# Mutating a minibinder against a DUF4143 domain-containing protein

The target is a DUF4143 domain-containing protein from Chloroflexota.

Target sequence: MNLLETTHLFERLSAYTASHTTRLLKAPKAMWTDPALAIFLSGYYDEATLRASREFGNYFETMIFLHLRVLTSLLTPRARLYFWRTQRGDEVDFVVEHGRRLLAIEVKLTDQPGYCHAEGLRKFLAVQPETVGGLLLHCGAEVRQLDENIIAIPWTLLAG

Starting binder: MSEAEKWIKSFEEKLKGDLPPSERRFIEKLLKAFKSYKDSPGKNPLEFLFDIGEGPFQDKSHQ

Every structure and binding effect described here was computed, not measured.

## Trial 1

After E3->L/L46->R/F57->R, the binder was predicted to hold the target far more loosely than the starting design, the initial reference. It could not be placed reliably on the target. Binder L46 had rested against target L71, T72 and L75, and binder F57 against target I151. Charged arginines plausibly suited these greasy surfaces poorly.

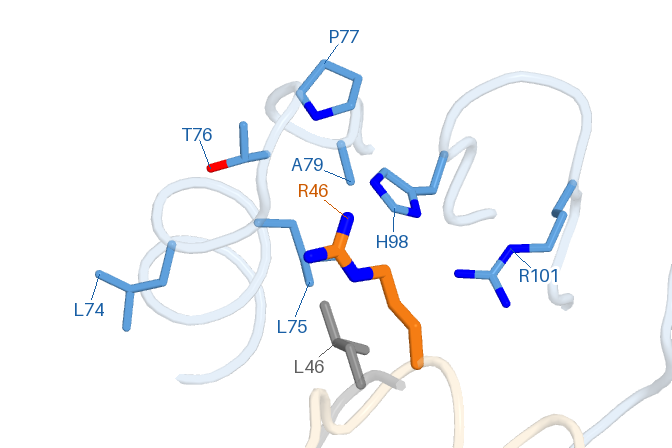
L46->R overlaid on the earlier pose near target L75, H98 and R101, with the old side chain gray, the new one orange and target residues blue. The close-ups each come from a single predicted structure, whose polar contacts are dashed; only those that persist from model to model count as bonds in the text.

## Trial 2

With P45->T/G53->F, the design likely ranked far above the reference as a binder. Glycine, lacking a side chain, had only grazed target V132 and G133; phenylalanine packed against both, plus L103, N149 and I151. Binder T45 kept target L71 and traded L158 for L157. Covering more hydrophobic surface at 53 seems the likelier explanation, though neither mutation was tested alone. This design became the reference.

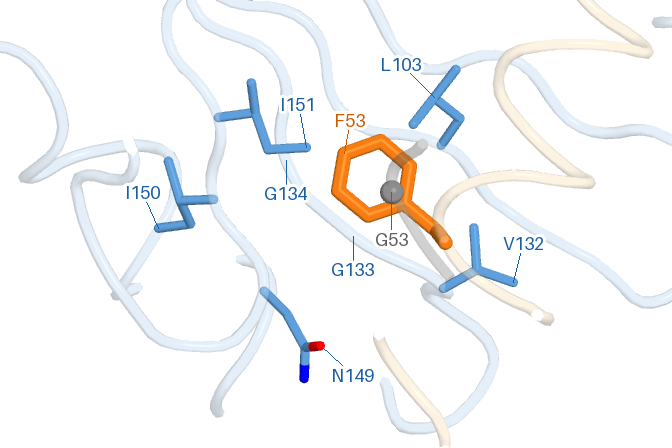
G53->F among target L103, V132, G133, N149 and I151.

## Trial 3

N44->H/F53->R left a much weaker predicted binder. Binder N44 had hydrogen-bonded to the backbone of target L71, and binder F53 had covered the patch around target L103. Neither replacement kept a lasting contact, and the pose shifted, perhaps because two anchors went at once.

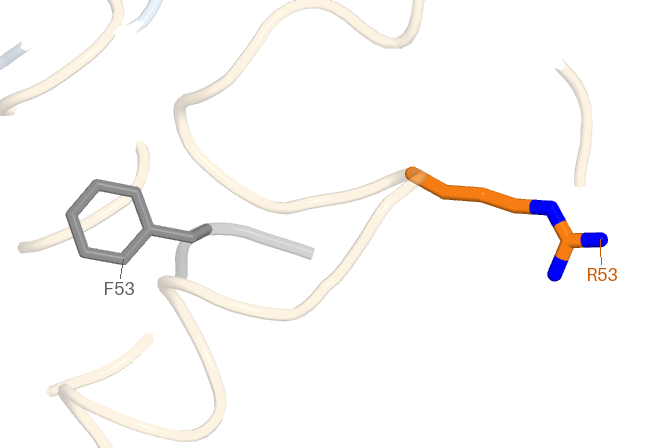
F53->R, with the old binder overlaid on the new pose and no target residue close enough to draw.

## Trial 4

After F53->I/E54->Q/F57->Y, the modelled binder held on about as tightly as the reference, which was kept. Isoleucine lay against target V132 through L135, suggesting that a branched hydrophobe can serve at 53. Binder Q54 lost the salt bridge to target R101, and binder Y57 left target I151, with no apparent net cost.

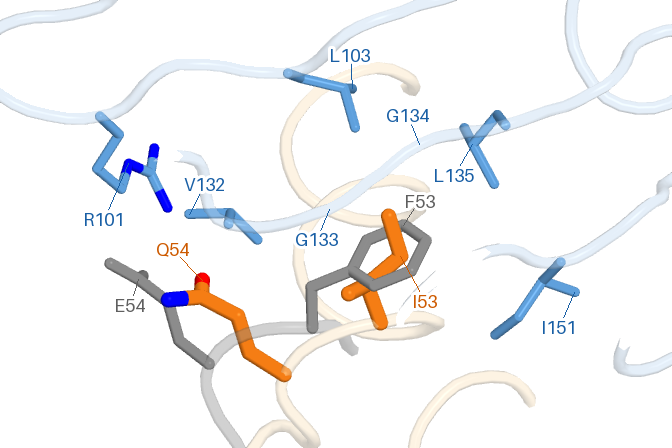
F53->I/E54->Q near target R101, V132 and L135.

## Trial 5

With F26->Y/E47->R/F48->Y, the binder likely ranked below the reference. Binder Y26 kept target Q145 and I151 but lost V143 and R144, while binder Y48 lost a faint contact with target L157. The arginine packed against target L75, though its positive charge may have been unwelcome near target R101.

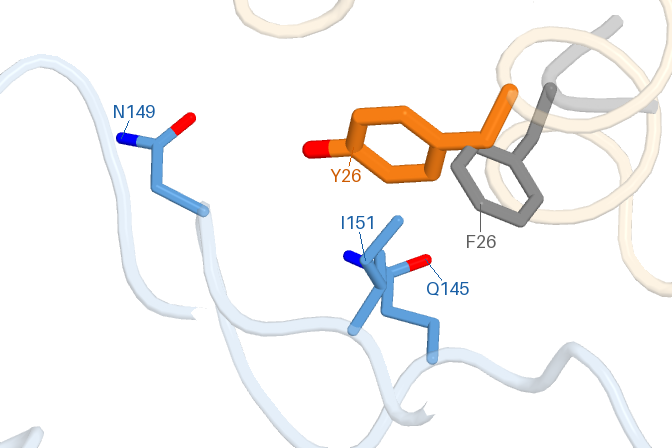
F26->Y near target Q145, N149 and I151, with the old binder overlaid on the new pose.

## Trial 6

L46->Y/F48->L made for a far weaker binder in the prediction. Tyrosine touched target L71, T72, L75 and V96 just as leucine had, and binder L48 still brushed target L157. The contacts explain little, although the larger, more polar ring may have fitted badly.

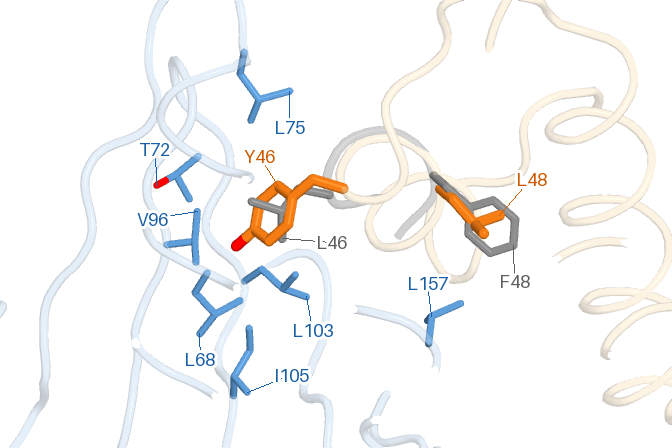
L46->Y/F48->L beside target T72, L75, V96 and L157.

## Trial 7

After F11->M/F34->L, the binder was expected to grip more loosely than the reference. Methionine only skimmed target V143, and leucine no longer reached target L157. Both phenylalanines had packed against those residues, so their bulk probably helped span the gap.

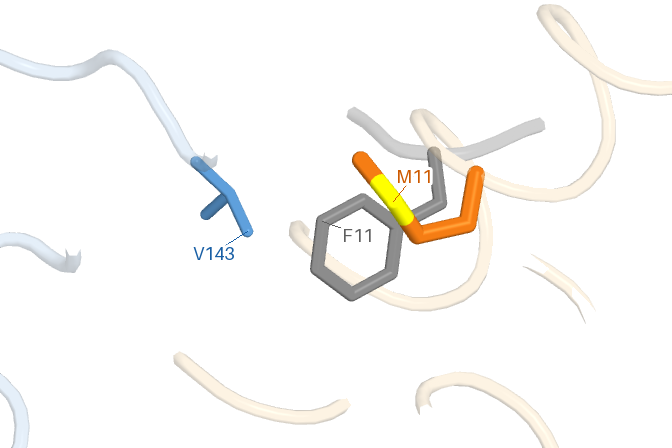
F11->M beside target V143.

## Trial 8

With F34->A/Q58->Y, predicted binding fell below that of the reference. Alanine gave up the contact with target L157, and tyrosine lost glutamine's hydrogen bond to the backbone of target V132. Either loss could have mattered.

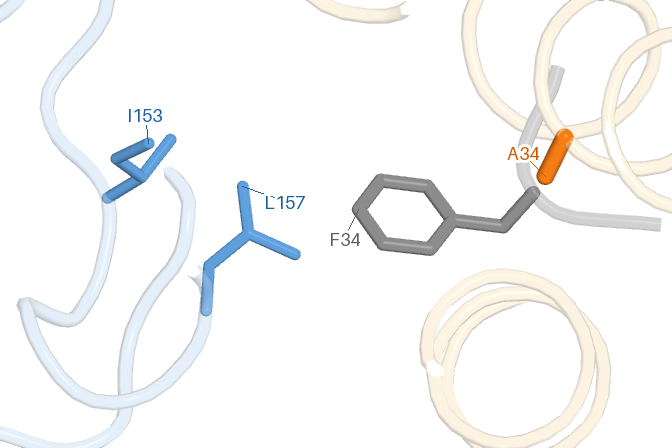
F34->A near target I153 and L157.

## Trial 9

L46->S/F48->L left the design a weaker binder in the model. Serine hydrogen-bonded to the backbone of target L71 but lost T72 and V96, while binder N44 lost its own bond to that backbone. Since trial 6 shared F48->L, small serine appeared less damaging at 46 than bulky tyrosine.

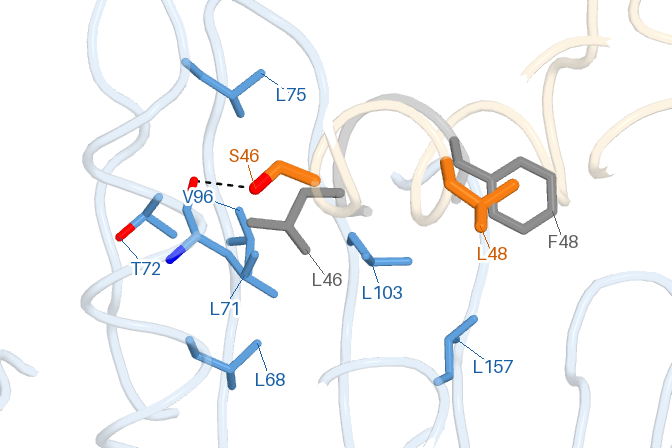
L46->S/F48->L near target L71, L75, V96 and L157.

## Trial 10

After F53->V/E54->A, the computed hold on the target was looser than the reference's. Valine kept much of the hydrophobic patch and made a backbone hydrogen bond to target N149, but lost I151. Alanine could not pair with target R101. Both side chains were smaller than those in trial 4, which may explain the different result.

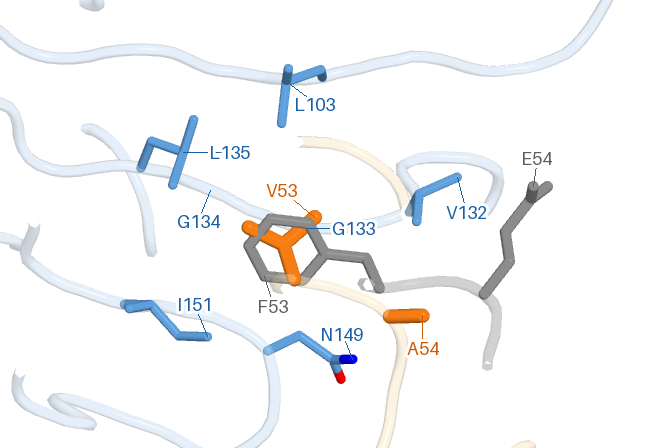
F53->V/E54->A near target L103, V132, L135 and N149.

## Trial 11

With F26->I/F34->M, the binder likely ranked far below the reference. Binder F26 had spanned target V143, R144, Q145 and I151; isoleucine retained only Q145. Methionine scarcely reached target L157. Broad aromatic rings apparently covered these surfaces better.

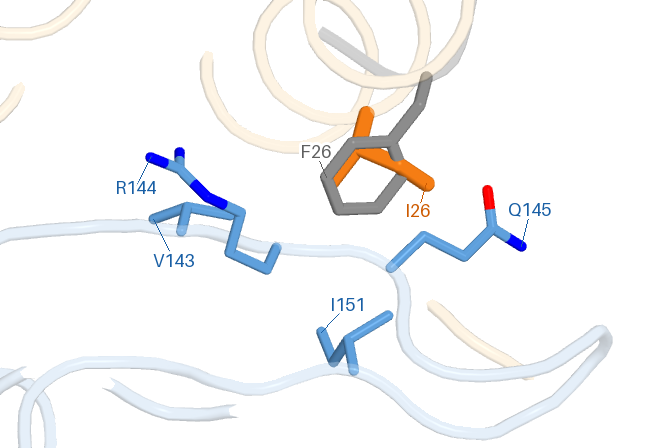
F26->I beside target V143, R144, Q145 and I151.

## Trial 12

E3->P/E47->V produced a weaker predicted binder. Proline lost a contact with target G160, while valine grazed target L75 as glutamate had. The contacts changed little, but both new residues favor helices less than glutamate does, and each removed a negative charge.

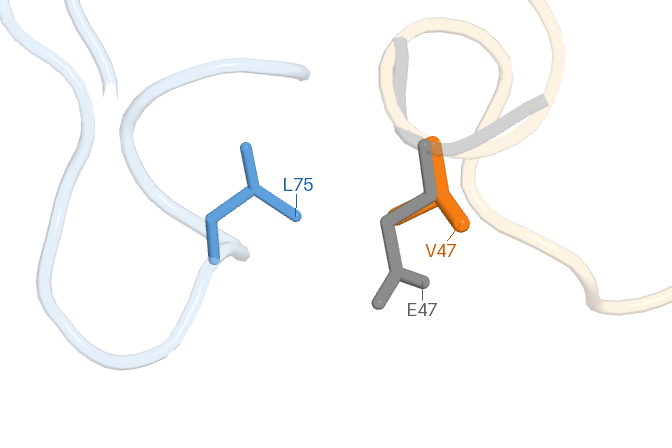
E47->V beside target L75.

## Trial 13

After L30->Y/L46->A/Q63->R, the binder was predicted to hold on far more loosely than the reference. Alanine kept target L71 and L75 but fell short of T72 and V96. Tyrosine packed against target I151, and position 63 stayed out of contact. Lost packing at 46 may have contributed, as may binder F34 slipping off target L157.

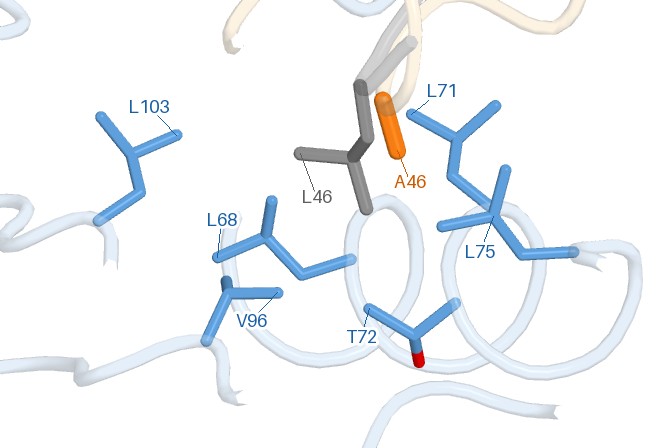
L46->A among target L71, T72, L75 and V96.

## Trial 14

With E47->R/F50->L, the design likely ranked far beneath the reference, and no trustworthy pose emerged. Binder F50 had nestled among target V96, H98, R101, L102, L103 and V132, whereas binder E47 only brushed the surface. That makes the lost ring the stronger suspect, though E47->R also featured in trial 5's decline.

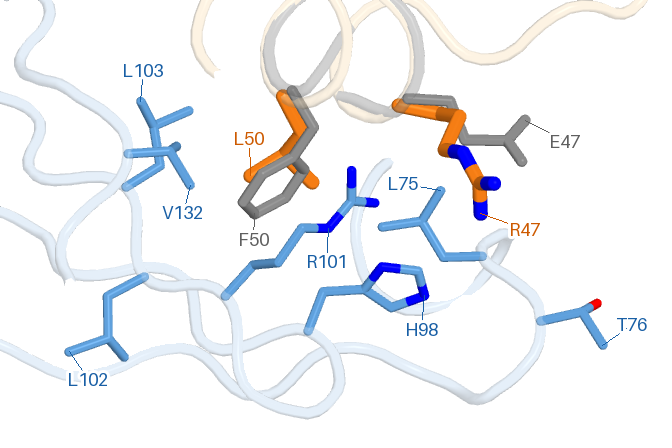
F50->L/E47->R near target L75, H98, R101, L103 and V132.

## Trial 15

A4->I/F48->I left a much weaker binder by the calculation. Neither isoleucine made a persistent contact, and binder L46 lost target V96. These modest changes do not explain so large a drop.

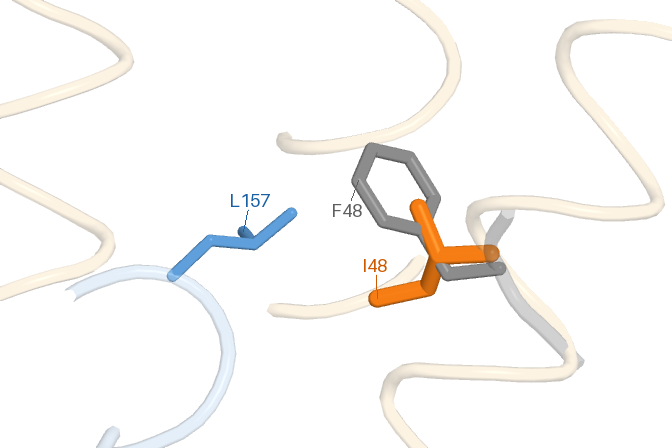
F48->I near target L157.

## Trial 16

After E54->D/Q58->M, the expected grip was looser than the reference's. Aspartate kept the charge but lost the salt bridge to target R101, presumably because it is shorter. Methionine lost the hydrogen bond to the backbone of target V132. Trial 4 had tolerated losing that bridge, so it may not be the whole explanation.

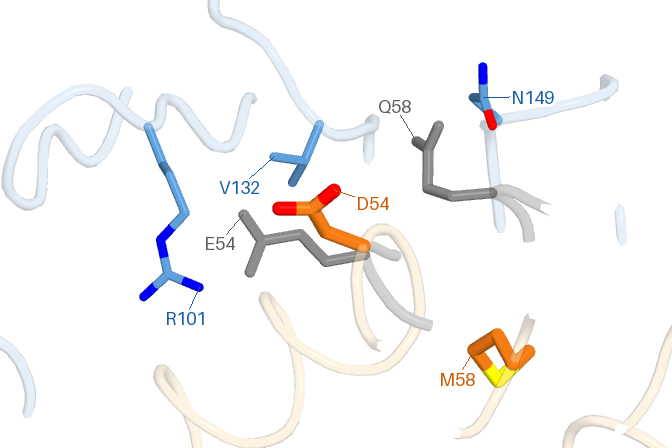
E54->D/Q58->M near target R101, V132 and N149.

## Trial 17

With A4->V/W7->Q/L49->F, the binder likely ranked above the reference. Phenylalanine kept leucine's contacts with target L103, L135 and L157 and added I153 and L158. Glutamine gave up tryptophan's packing against target I153 and P154 but hydrogen-bonded to the backbone of A141. Valine just brushed target L157. Fuller hydrophobic packing and the new bond may both have helped, and all three mutations passed into the new reference.

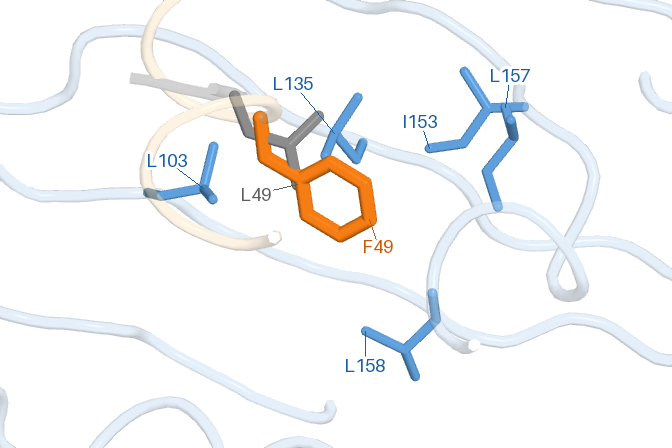
L49->F among target L103, L135, I153, L157 and L158.

## Trial 18

P56->V/F57->K left an about equally good predicted binder, and the reference stayed. Neither loop position had a stable target contact before or after, which probably explains the tolerance.

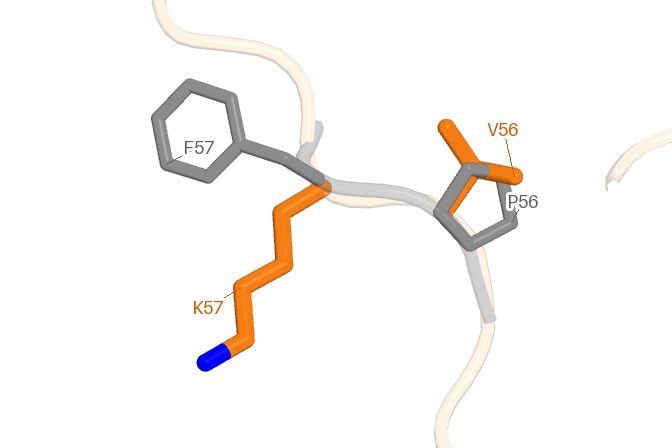
F57->K/P56->V, with no target residue near enough to draw.

## Trial 19

After N44->H/F53->P, the modelled binder held on far more loosely than the reference. Histidine touched target L71, L74 and L75 but lacked asparagine's hydrogen bond. Proline, which tends to disrupt helices, abandoned the patch that phenylalanine had covered. Binder F57 moved onto target L103, V132 and G133, evidently without making up the loss.

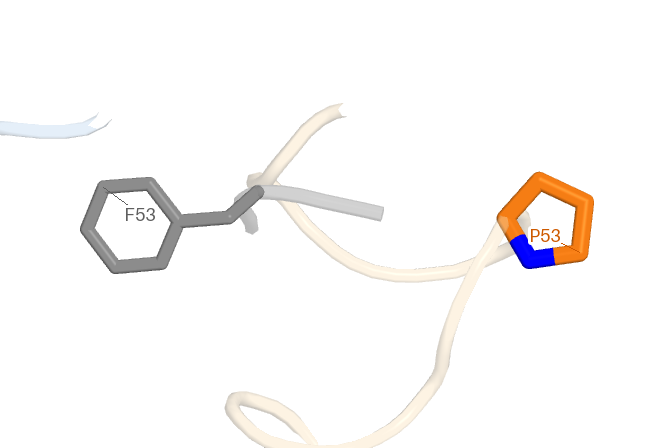
F53->P, with the old binder overlaid on the new pose and no target residue within drawing range.

## What this target wants from a binder

The best design came from trial 17 and was predicted to bind far better than the start. It carried A4->V/W7->Q/P45->T/L49->F/G53->F.

Final binder: MSEVEKQIKSFEEKLKGDLPPSERRFIEKLLKAFKSYKDSPGKNTLEFFFDIFEGPFQDKSHQ

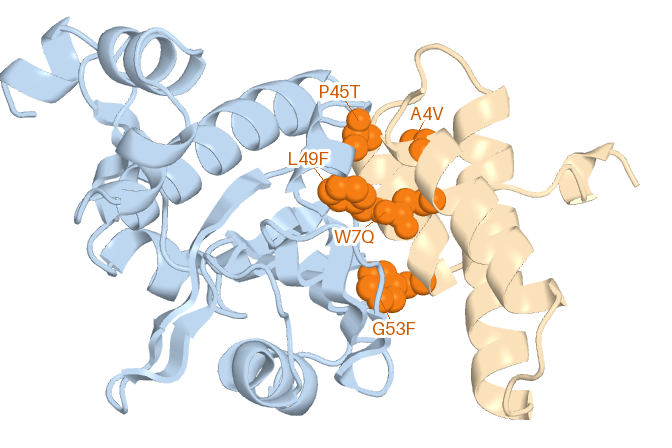
The final complex, with the target pale blue, the binder pale orange and side chains that differ from the start as orange spheres.

The predictions favor a hydrophobic face on the binder's third helix: leucine at 46 against target L71, T72, L75 and V96, and phenylalanines at 49, 50 and 53 over the surface around target L103, V132 and L135. Isoleucine at 53 was tolerated in one combination. Binder F11, F26 and F34 extend that face to target V143, I151 and L157.

Polar contacts complete the favored interface. Binder N44 and Q7 hydrogen-bond to the target backbone at L71 and A141, and binder E47 and E54 pair with target R101.

The predictions argue against replacing the rings at binder positions 11, 26, 34 and 50, changing L46, or putting arginine or proline at 53. Binder F48 also seems worth keeping despite its slight contact, since every design that replaced it fared worse. Because mutations always came in groups, these single-position preferences remain inferences.